The target is the bacterial hydrogenase maturation factor HypA.

Target sequence: MHELGIIVNINKTLAEVAADNGVSRISRVTLELGEVSGIVPELLEDCWKFYRKKTTLLEDAELEIETLPAVTFCEDCGARYETVRFGRQCPQCGSGRTYLLKGNECNIKEIEAC

Starting minibinder sequence: NGIRIFIAQRGDLIIMVALDPDNRRVILDIFRDGRRIQSAEFYFDDEDDEDEDYDRIYRRKGRNFLRRHARRVGLTDPEKKVVDEIIELLRQ

Computed backbone of the complex, before any changes:
């Protein structure tokens, strides 16, 4: 499962960050998730609930997911526009010469520990 | 008070800022391609007031530290952009 591999990699990163900062228990992890990343937040949450139980570091950790808007850039007129609303076609000039500027992220944004 | 760690990434750069009010410190780590290229730790000799909002105070201390540090070490333009992202996170 795609979301499973993501959680495994995140947990590896969290373990490294915790070790570097002398943290034994994490209480909250906030992820930034791009709205066109192809990652399903509900499945990611389900994977989190299952895999957090495997370590004492994460067993009580809440996962928060913040969705980031996708923004597309038009190469012909320089417009920046909402990818989900208008797709590949620029709403300002009609050009199809566009590319995704942001919106495919899956990053750790914040970790809270005590 | 707990420790809060903020992370920003752009390309091969990762910047981490830890706010640790209980130990009166802020920690900065910069990684390139997974390797730590810089680490800095600053202690603050603050007199604490029990009514103070330490989250707000240490977010501000973190922002000020990042700005001073970026000027001192002469960061590249990509590095400055990642520092600006962390500064914005600390405003939230």
């Amino acid at each position: 499962m795609h979301e499973l591999g993501i959680i495994v990699n995140i947990n590896k990163t969290l373990a490294e960050v915790a070790a570097d900062n002398g943290v034994s228990r994490i209480s909250r992890v906030t992820l930034e998730l791009g709205e066109v990343s192809g990652i399903v937040p509900e499945l990611l949450e389900d994977c989190w609930k299952f895999y957090r139980k495997k370590t004492t570091l994460l067993e009580d950790a809440e996962l928060e997911i913040e969705t980031l808007p996708a923004v597309t850039f038009c190469e012909d007129c320089g417009a920046r526009y909402e990818t989900v609303r208008f797709g590949r076609q620029c709403p300002q000039c009609g050009s199809g010469r566009t590319y995704l500027l942001k919106g495919n992220e899956c990053n750790i944004k914040e970790i809270e520990a005590c | 008070n707990g420790i809060r760690i903020f992370i920003a990434q752009r390309g091969d750069l990762i910047i981490m800022v830890a706010l640790d009010p209980d130990n009166r410190r802020v920690i900065l780590d910069i990684f390139r391609d997974g390797r730590r290229i810089q680490s800095a730790e600053f202690y603050f000799d603050d007199e604490d007031d029990e009514d103070e909002d330490y989250d707000r105070i240490y977010r501000r201390k973190g922002r000020n530290f990042l700005r001073r540090h970026a000027r001192r070490v002469g960061l590249t333009d990509p590095e400055k952009k990642v520092v600006d992202e962390i500064i914005e996170l600390l405003r939230q």

Every structure and every effect on binding described here is a computational prediction, and none has been measured.

Problem: Binder M16, in strand 2, rests against target V17, and binder L89, in helix 2, against target K109. What predicted consequence do M16->Q and L89->F have for binding?

Solution: Predicted binding becomes weaker, so the starting design stays. Q16 only grazes target V17 and N21, while F89 still meets K109. A polar glutamine may suit the greasy valine poorly, but either swap could be responsible.

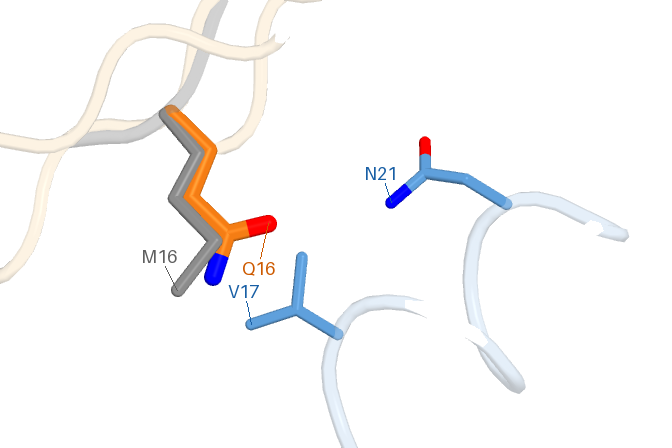
M16->Q beside target V17 and N21, with the old side chain gray, the new one orange and target residues blue. Only one of the repeated predictions is pictured each time, with dashes for its possible hydrogen bonds; some don't hold up in repeat predictions, and the text doesn't count them.

Problem: What would you expect L89->Y alone, at the binder's contact with target K109, to do to binding?

Solution: Probably strengthen it, and this variant becomes the best design so far. Y89 keeps the K109 contact and adds a hydrogen bond to target E32, which leucine's side chain cannot make. That bond plausibly explains the gain.

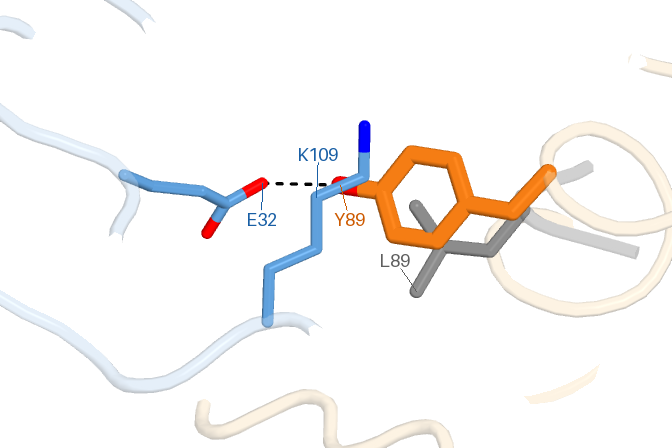
L89->Y with target E32 and K109.

Problem: Binder F6, in strand 1, lies against target E110. Predict the direction in which F6->Y shifts affinity.

Solution: Downward; predicted affinity drops sharply, and the swap is discarded. Y6 still lies against E110, so the contacts do not explain the loss.

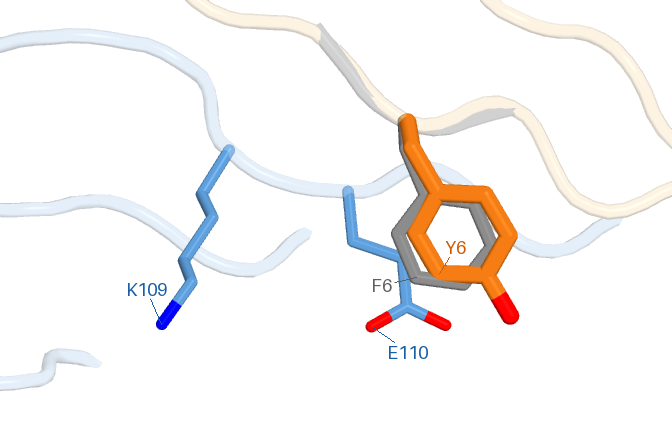
F6->Y with target K109 and E110.

Problem: Binder D77, in helix 2, makes no lasting target contact. What does D77->P do to modelled binding?

Solution: Modelled binding is about unchanged, and D77 stays. Proline also sits clear of the target, which may be why it matters little.

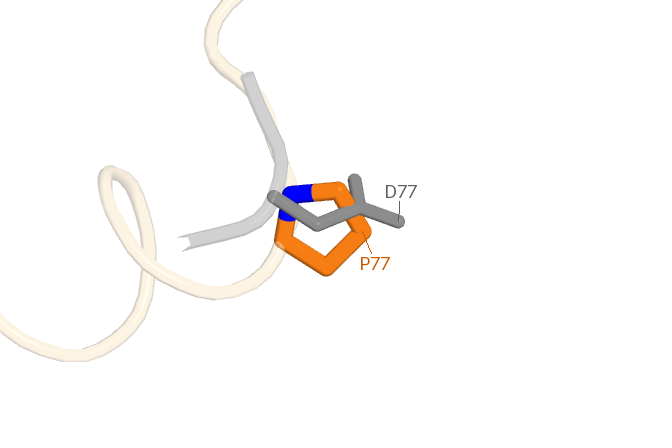
D77->P, with no target residue near enough to draw.

Problem: Binder N1, in the loop that begins the chain, has no steady partner on the target. What would you expect from N1->G?

Solution: Probably nothing, and N1 stays. Glycine finds no partner either, suggesting that this tip contributes little.

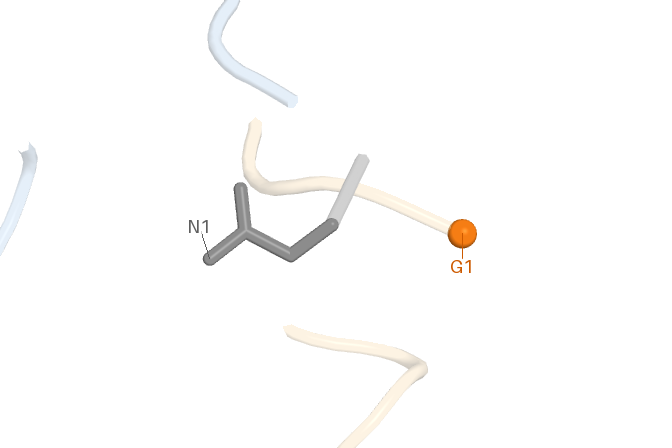
N1->G, with the old binder laid onto the new pose and no target residue nearby.

Problem: Binder I3, in strand 1, touches target N21 and A113 and bonds to the A113 backbone. Binder R59, in helix 1, grazes target E110. Which way do I3->F and R59->V shift predicted affinity?

Solution: Steeply downward in the prediction, so neither is kept. F3 retains the contacts and reaches target V23, while V59 has no steady partner. Binder R4 loses a salt bridge to target E112, and binder I5 its packing against target V17. The bulky ring may unsettle strand 1, though its effect is not isolated.

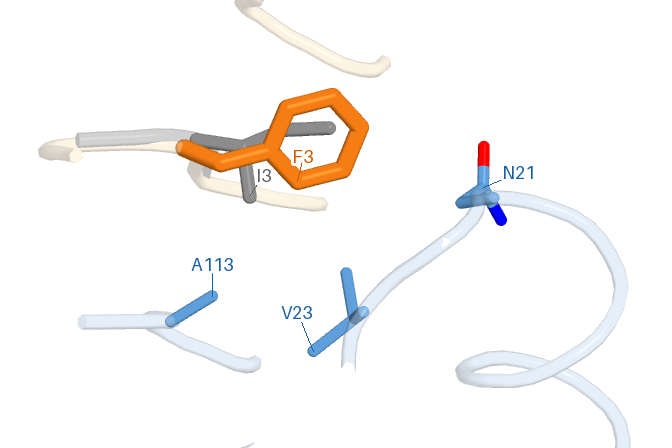
I3->F with target N21, V23 and A113.

Problem: Binder S39 and F42, in strand 4, do not steadily touch the target. What consequence do S39->R and F42->K have for computed binding?

Solution: Computed binding becomes stronger, and both are carried forward. R39 hydrogen-bonds to the backbone of target D20, while K42 remains unengaged. Arginine's longer reach is a plausible cause, although K42 could help indirectly.

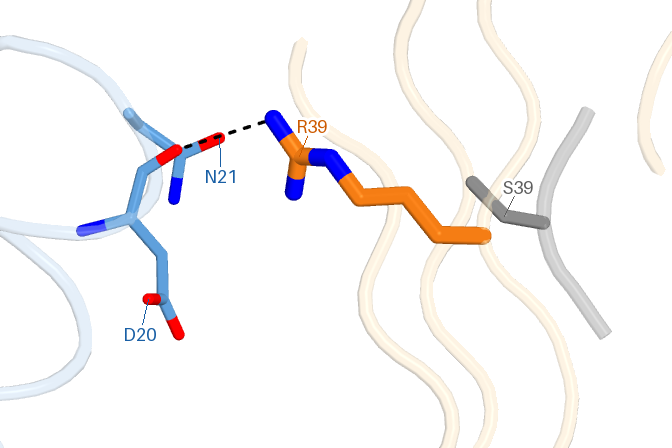
S39->R with target D20 and N21.

Problem: Binder R4, in strand 1, forms a salt bridge with target E110, and binder R39 bonds to target D20. What would you expect R4->K and R39->M to do to binding?

Solution: Probably weaken it, so both arginines stay. K4 rests on target E112 without the E110 bridge, and M39 lets go of D20. Either lost polar link could matter, and positive charge alone apparently does not preserve the bridge.

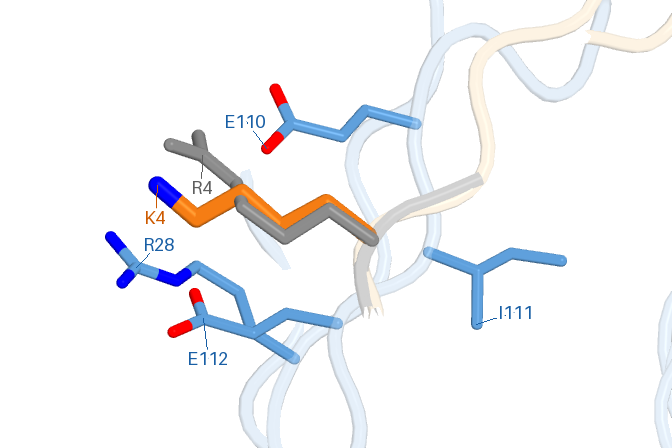
R4->K with target R28, E110, I111 and E112.

Problem: Binder F6 still leans on target E110, and binder D77 remains off the interface. Predict how F6->Y and D77->P together shift affinity.

Solution: In neither direction; predicted affinity is about level, and neither is kept. Y6 meets E110, while binder Y89 stops packing there. The earlier penalty for F6->Y may depend on the surrounding sequence, though the contacts do not show how.

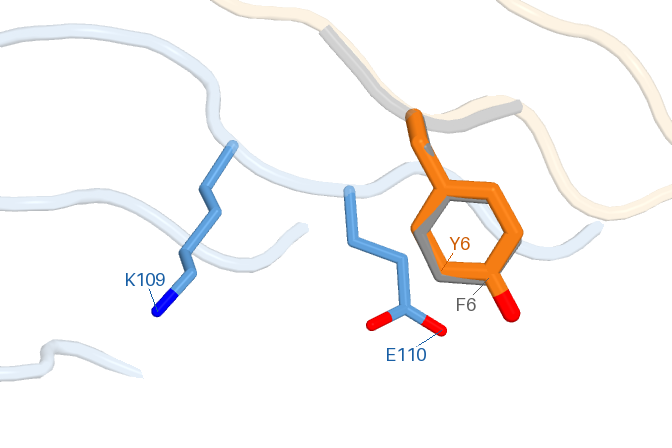
F6->Y beside target K109 and E110.

Problem: Binder G2, in the opening loop, brushes target A113 and C114. What does G2->I do to predicted binding?

Solution: Predicted binding hardly changes, and G2 stays. I2 settles against target E112, and binder Y89 switches its hydrogen bond from target E110 to E32. A greasy contact with a charged residue may offer little.

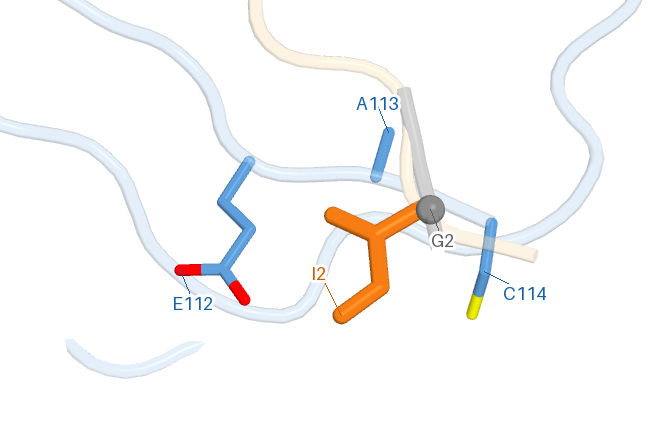
G2->I with target E112, A113 and C114.

Problem: Binder I7, in strand 1, touches target I108 and bonds to the K109 backbone. Binder Y89 lies against target K109 and E110, hydrogen-bonding to the latter. What would you expect from I7->M and Y89->H?

Solution: Probably no real change, and neither is adopted. M7 preserves both contacts, while H89 touches K109 and bonds to target E32. Each seems able to fill its predecessor's role, one hydrophobic and the other a hydrogen-bonding ring.

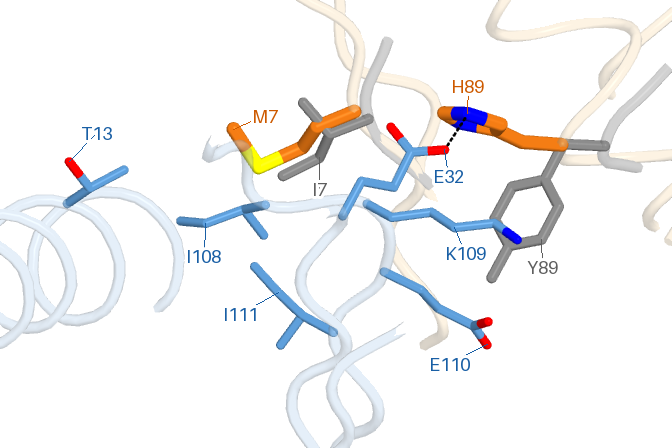
I7->M and Y89->H with target residues including E32, I108, K109 and E110.

Problem: Binder M16 rests against target V17, and binder F31, in strand 3, skims target D20. Predict the direction in which M16->A and F31->L shift affinity.

Solution: Upward; predicted affinity rises, and both join the best design so far. A16 only brushes V17, and L31 brushes target E16. Elsewhere, binder I5 gains packing with target I111, binder I7 meets V17, and binder Q9 hydrogen-bonds to target T13. Together, the smaller side chains may let strand 1 settle closer.

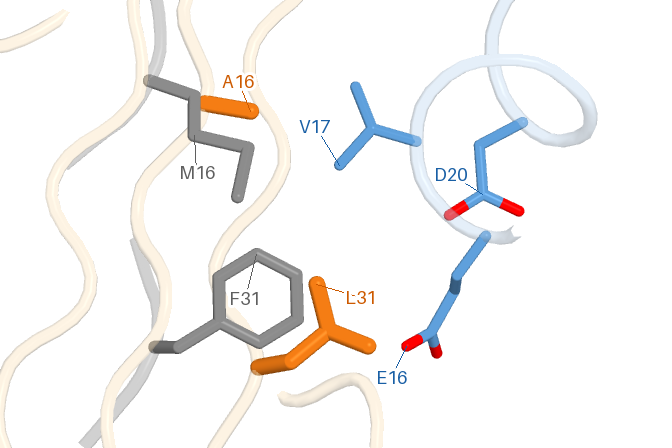
M16->A and F31->L with target E16, V17 and D20.

Problem: Binder I5, in strand 1, nestles among target V17, N21 and I111 and bonds to the I111 backbone. What consequence does I5->K have for modelled binding?

Solution: Modelled binding becomes far weaker, and I5 stays. The variant cannot be placed reliably on the target, probably because it would bury a charge in a largely hydrophobic site.

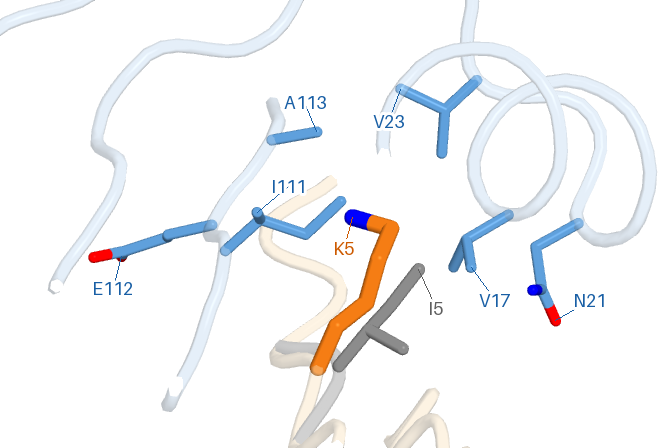
I5->K laid onto the earlier design's pose, near target V17, N21, V23 and I111.

Problem: Binder Q9, in strand 1, touches and hydrogen-bonds to target T13. Binder R36, in strand 4, forms a salt bridge with target D20. What would you expect Q9->Y and R36->T to do to binding?

Solution: Probably weaken it greatly, so both are dropped. Y9 meets target N107 and I108 and bonds to the I108 backbone, while T36 hydrogen-bonds to D20. These links apparently cannot replace the T13 bond, the salt bridge and binder R10's lost contact with N107.

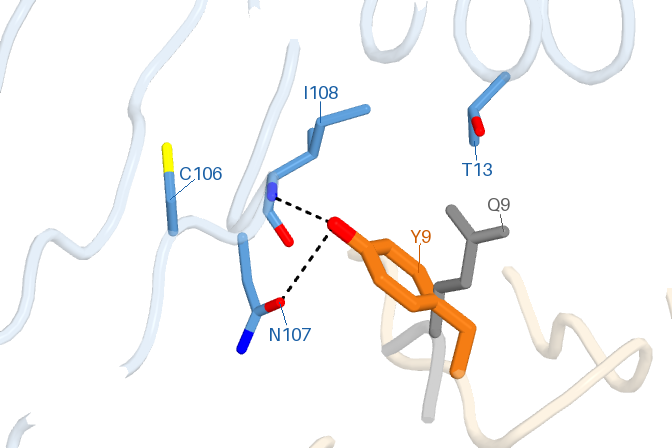
Q9->Y with target T13, C106, N107 and I108.

Problem: Binder R4 pairs with target E110, touches E112 and sits near the like-charged target R28. Further along strand 1, binder R10 leans on target N107. Which way do R4->W and R10->L move predicted affinity?

Solution: Predicted affinity falls a long way, and the arginines stay. W4 keeps only the E112 contact, L10 has no steady partner, and binder Q9 loses its bond to target T13. Hydrophobic side chains likely suit this polar surface poorly, though the two effects cannot be separated.

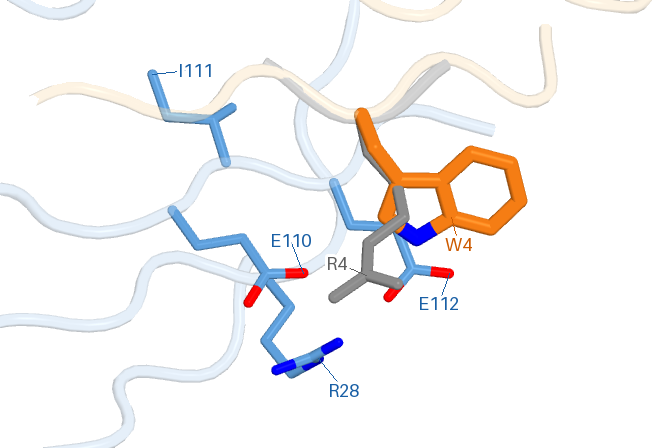
R4->W with target R28, E110, I111 and E112.

Problem: Binder I3 holds target A113 through packing and a backbone bond, and binder R10 touches target N107. What do I3->V and R10->Y do to computed binding?

Solution: Computed binding becomes much weaker, and neither is kept. V3 retains the backbone bond but packs against target V23, while Y10 loses N107. Binder R4, I5 and Q9 also lose contacts, suggesting that the pair disturbs the fit along strand 1.

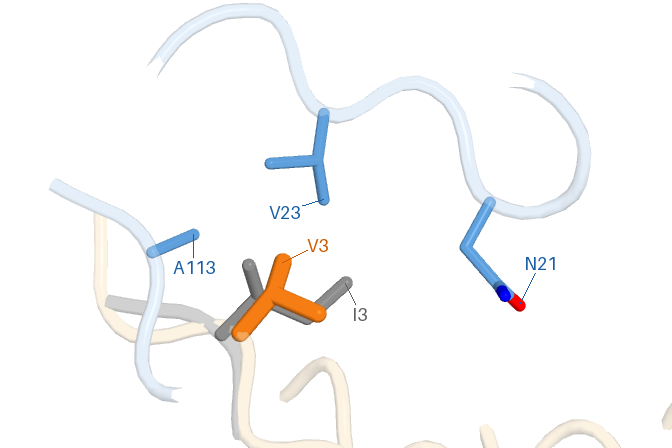
I3->V with target N21, V23 and A113.

Problem: Binder F6 lies against target E110, and binder R36 pairs with target D20. What would you expect F6->D and R36->E to do to binding?

Solution: Probably weaken it severely, and the variant is set aside. No dependable bound arrangement emerges. Each swap would put a negative charge beside an acidic target residue, so repulsion is a likely cause.

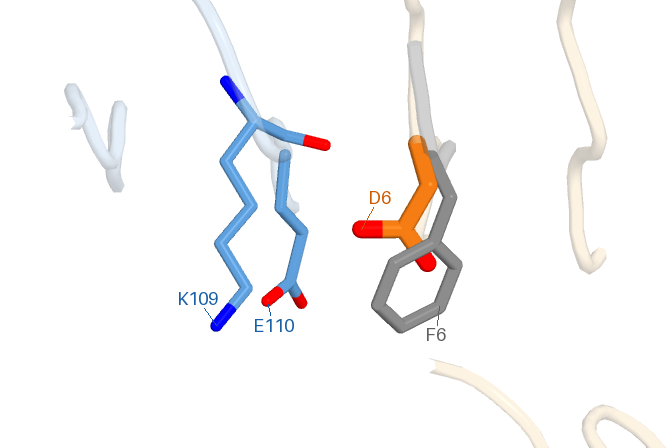
F6->D laid onto the earlier design's pose, near target K109 and E110.

Problem: Binder I14, in strand 2, makes only glancing contact with target T13 and E16. Predict how I14->A shifts affinity.

Solution: Downward; predicted affinity drops steeply, and I14 stays. A14 has no lasting target contact, and binder I5, Q9 and R10 lose interactions with target I111, T13 and N107, respectively. Isoleucine may brace the neighbouring strand despite touching the target so lightly.

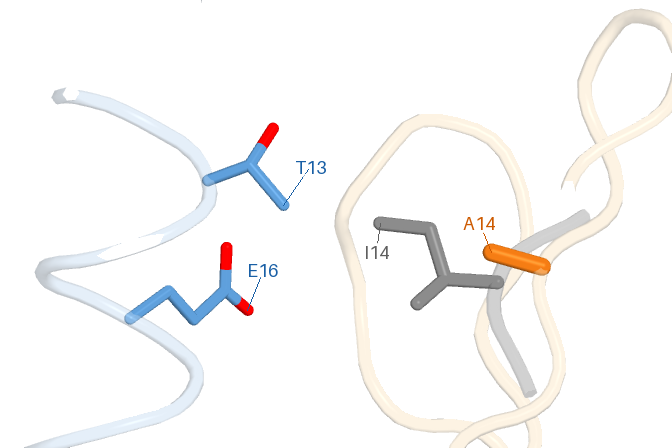
I14->A with target T13 and E16.

Problem: Binder F6 touches target E110, while binder Y89 rests against target E32 and K109 and hydrogen-bonds to E32. What predicted consequence do F6->H and Y89->L have for binding?

Solution: Predicted binding becomes far weaker, and both are discarded. H6 still meets E110 and L89 meets K109, but the E32 link disappears, as do contacts made by binder I5, Q9 and R10. This fits tyrosine's earlier advantage over leucine, though H6 may share the blame.

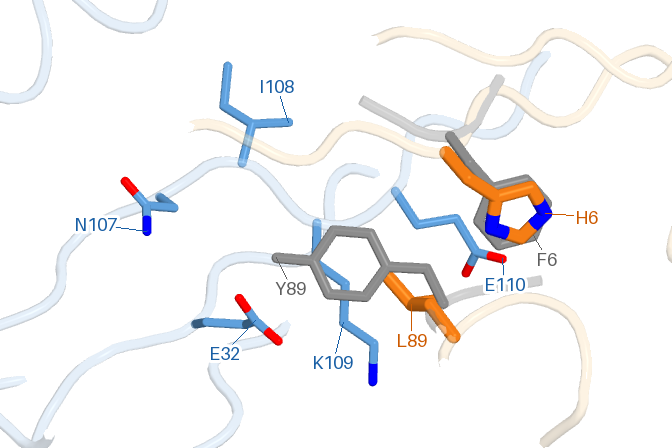
Y89->L and F6->H with target E32, N107, I108, K109 and E110.

The best design overall carries M16->A, F31->L, S39->R, F42->K and L89->Y. It is predicted to bind far better than the start, with a confidently modelled interface.

Final sequence: NGIRIFIAQRGDLIIAVALDPDNRRVILDILRDGRRIQRAEKYFDDEDDEDEDYDRIYRRKGRNFLRRHARRVGLTDPEKKVVDEIIEYLRQ

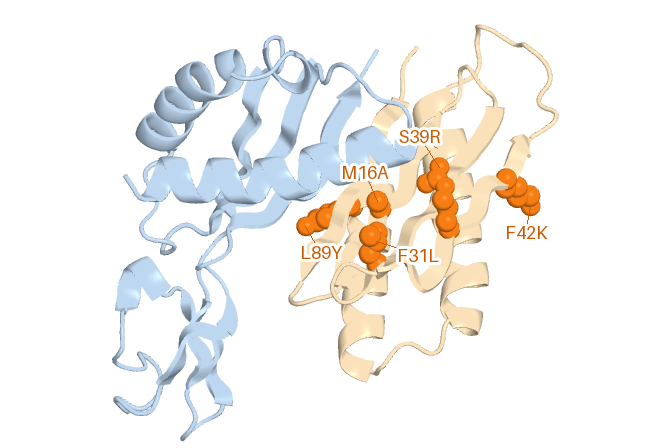
The final complex, with the target pale blue, the binder pale orange and side chains that differ from the start as orange spheres.

The predictions favor a binder whose first strand pairs with the target's last strand, through backbone bonds from binder I3, I5 and I7 to target A113, I111 and K109. These binder positions suit hydrophobic side chains, with isoleucine preferred over lysine at 5 and methionine apparently tolerated at 7. Around them, the favored binder has R4 and F6 against target E110, Q9 bonding to target T13, and R10 against target N107.

Beyond that strand, the predictions favor arginines at binder 36 and 39 facing target D20, and a hydrogen-bonding ring at binder 89 within reach of target E32 or E110. Bulk appears useful at binder 14, while smaller nonpolar residues do well together at 16 and 31. The things to avoid are a buried charge at 5, trimming 14 to alanine and, on the evidence of paired swaps, acids facing target D20 and E110, resizing position 3, or giving up the arginine contacts.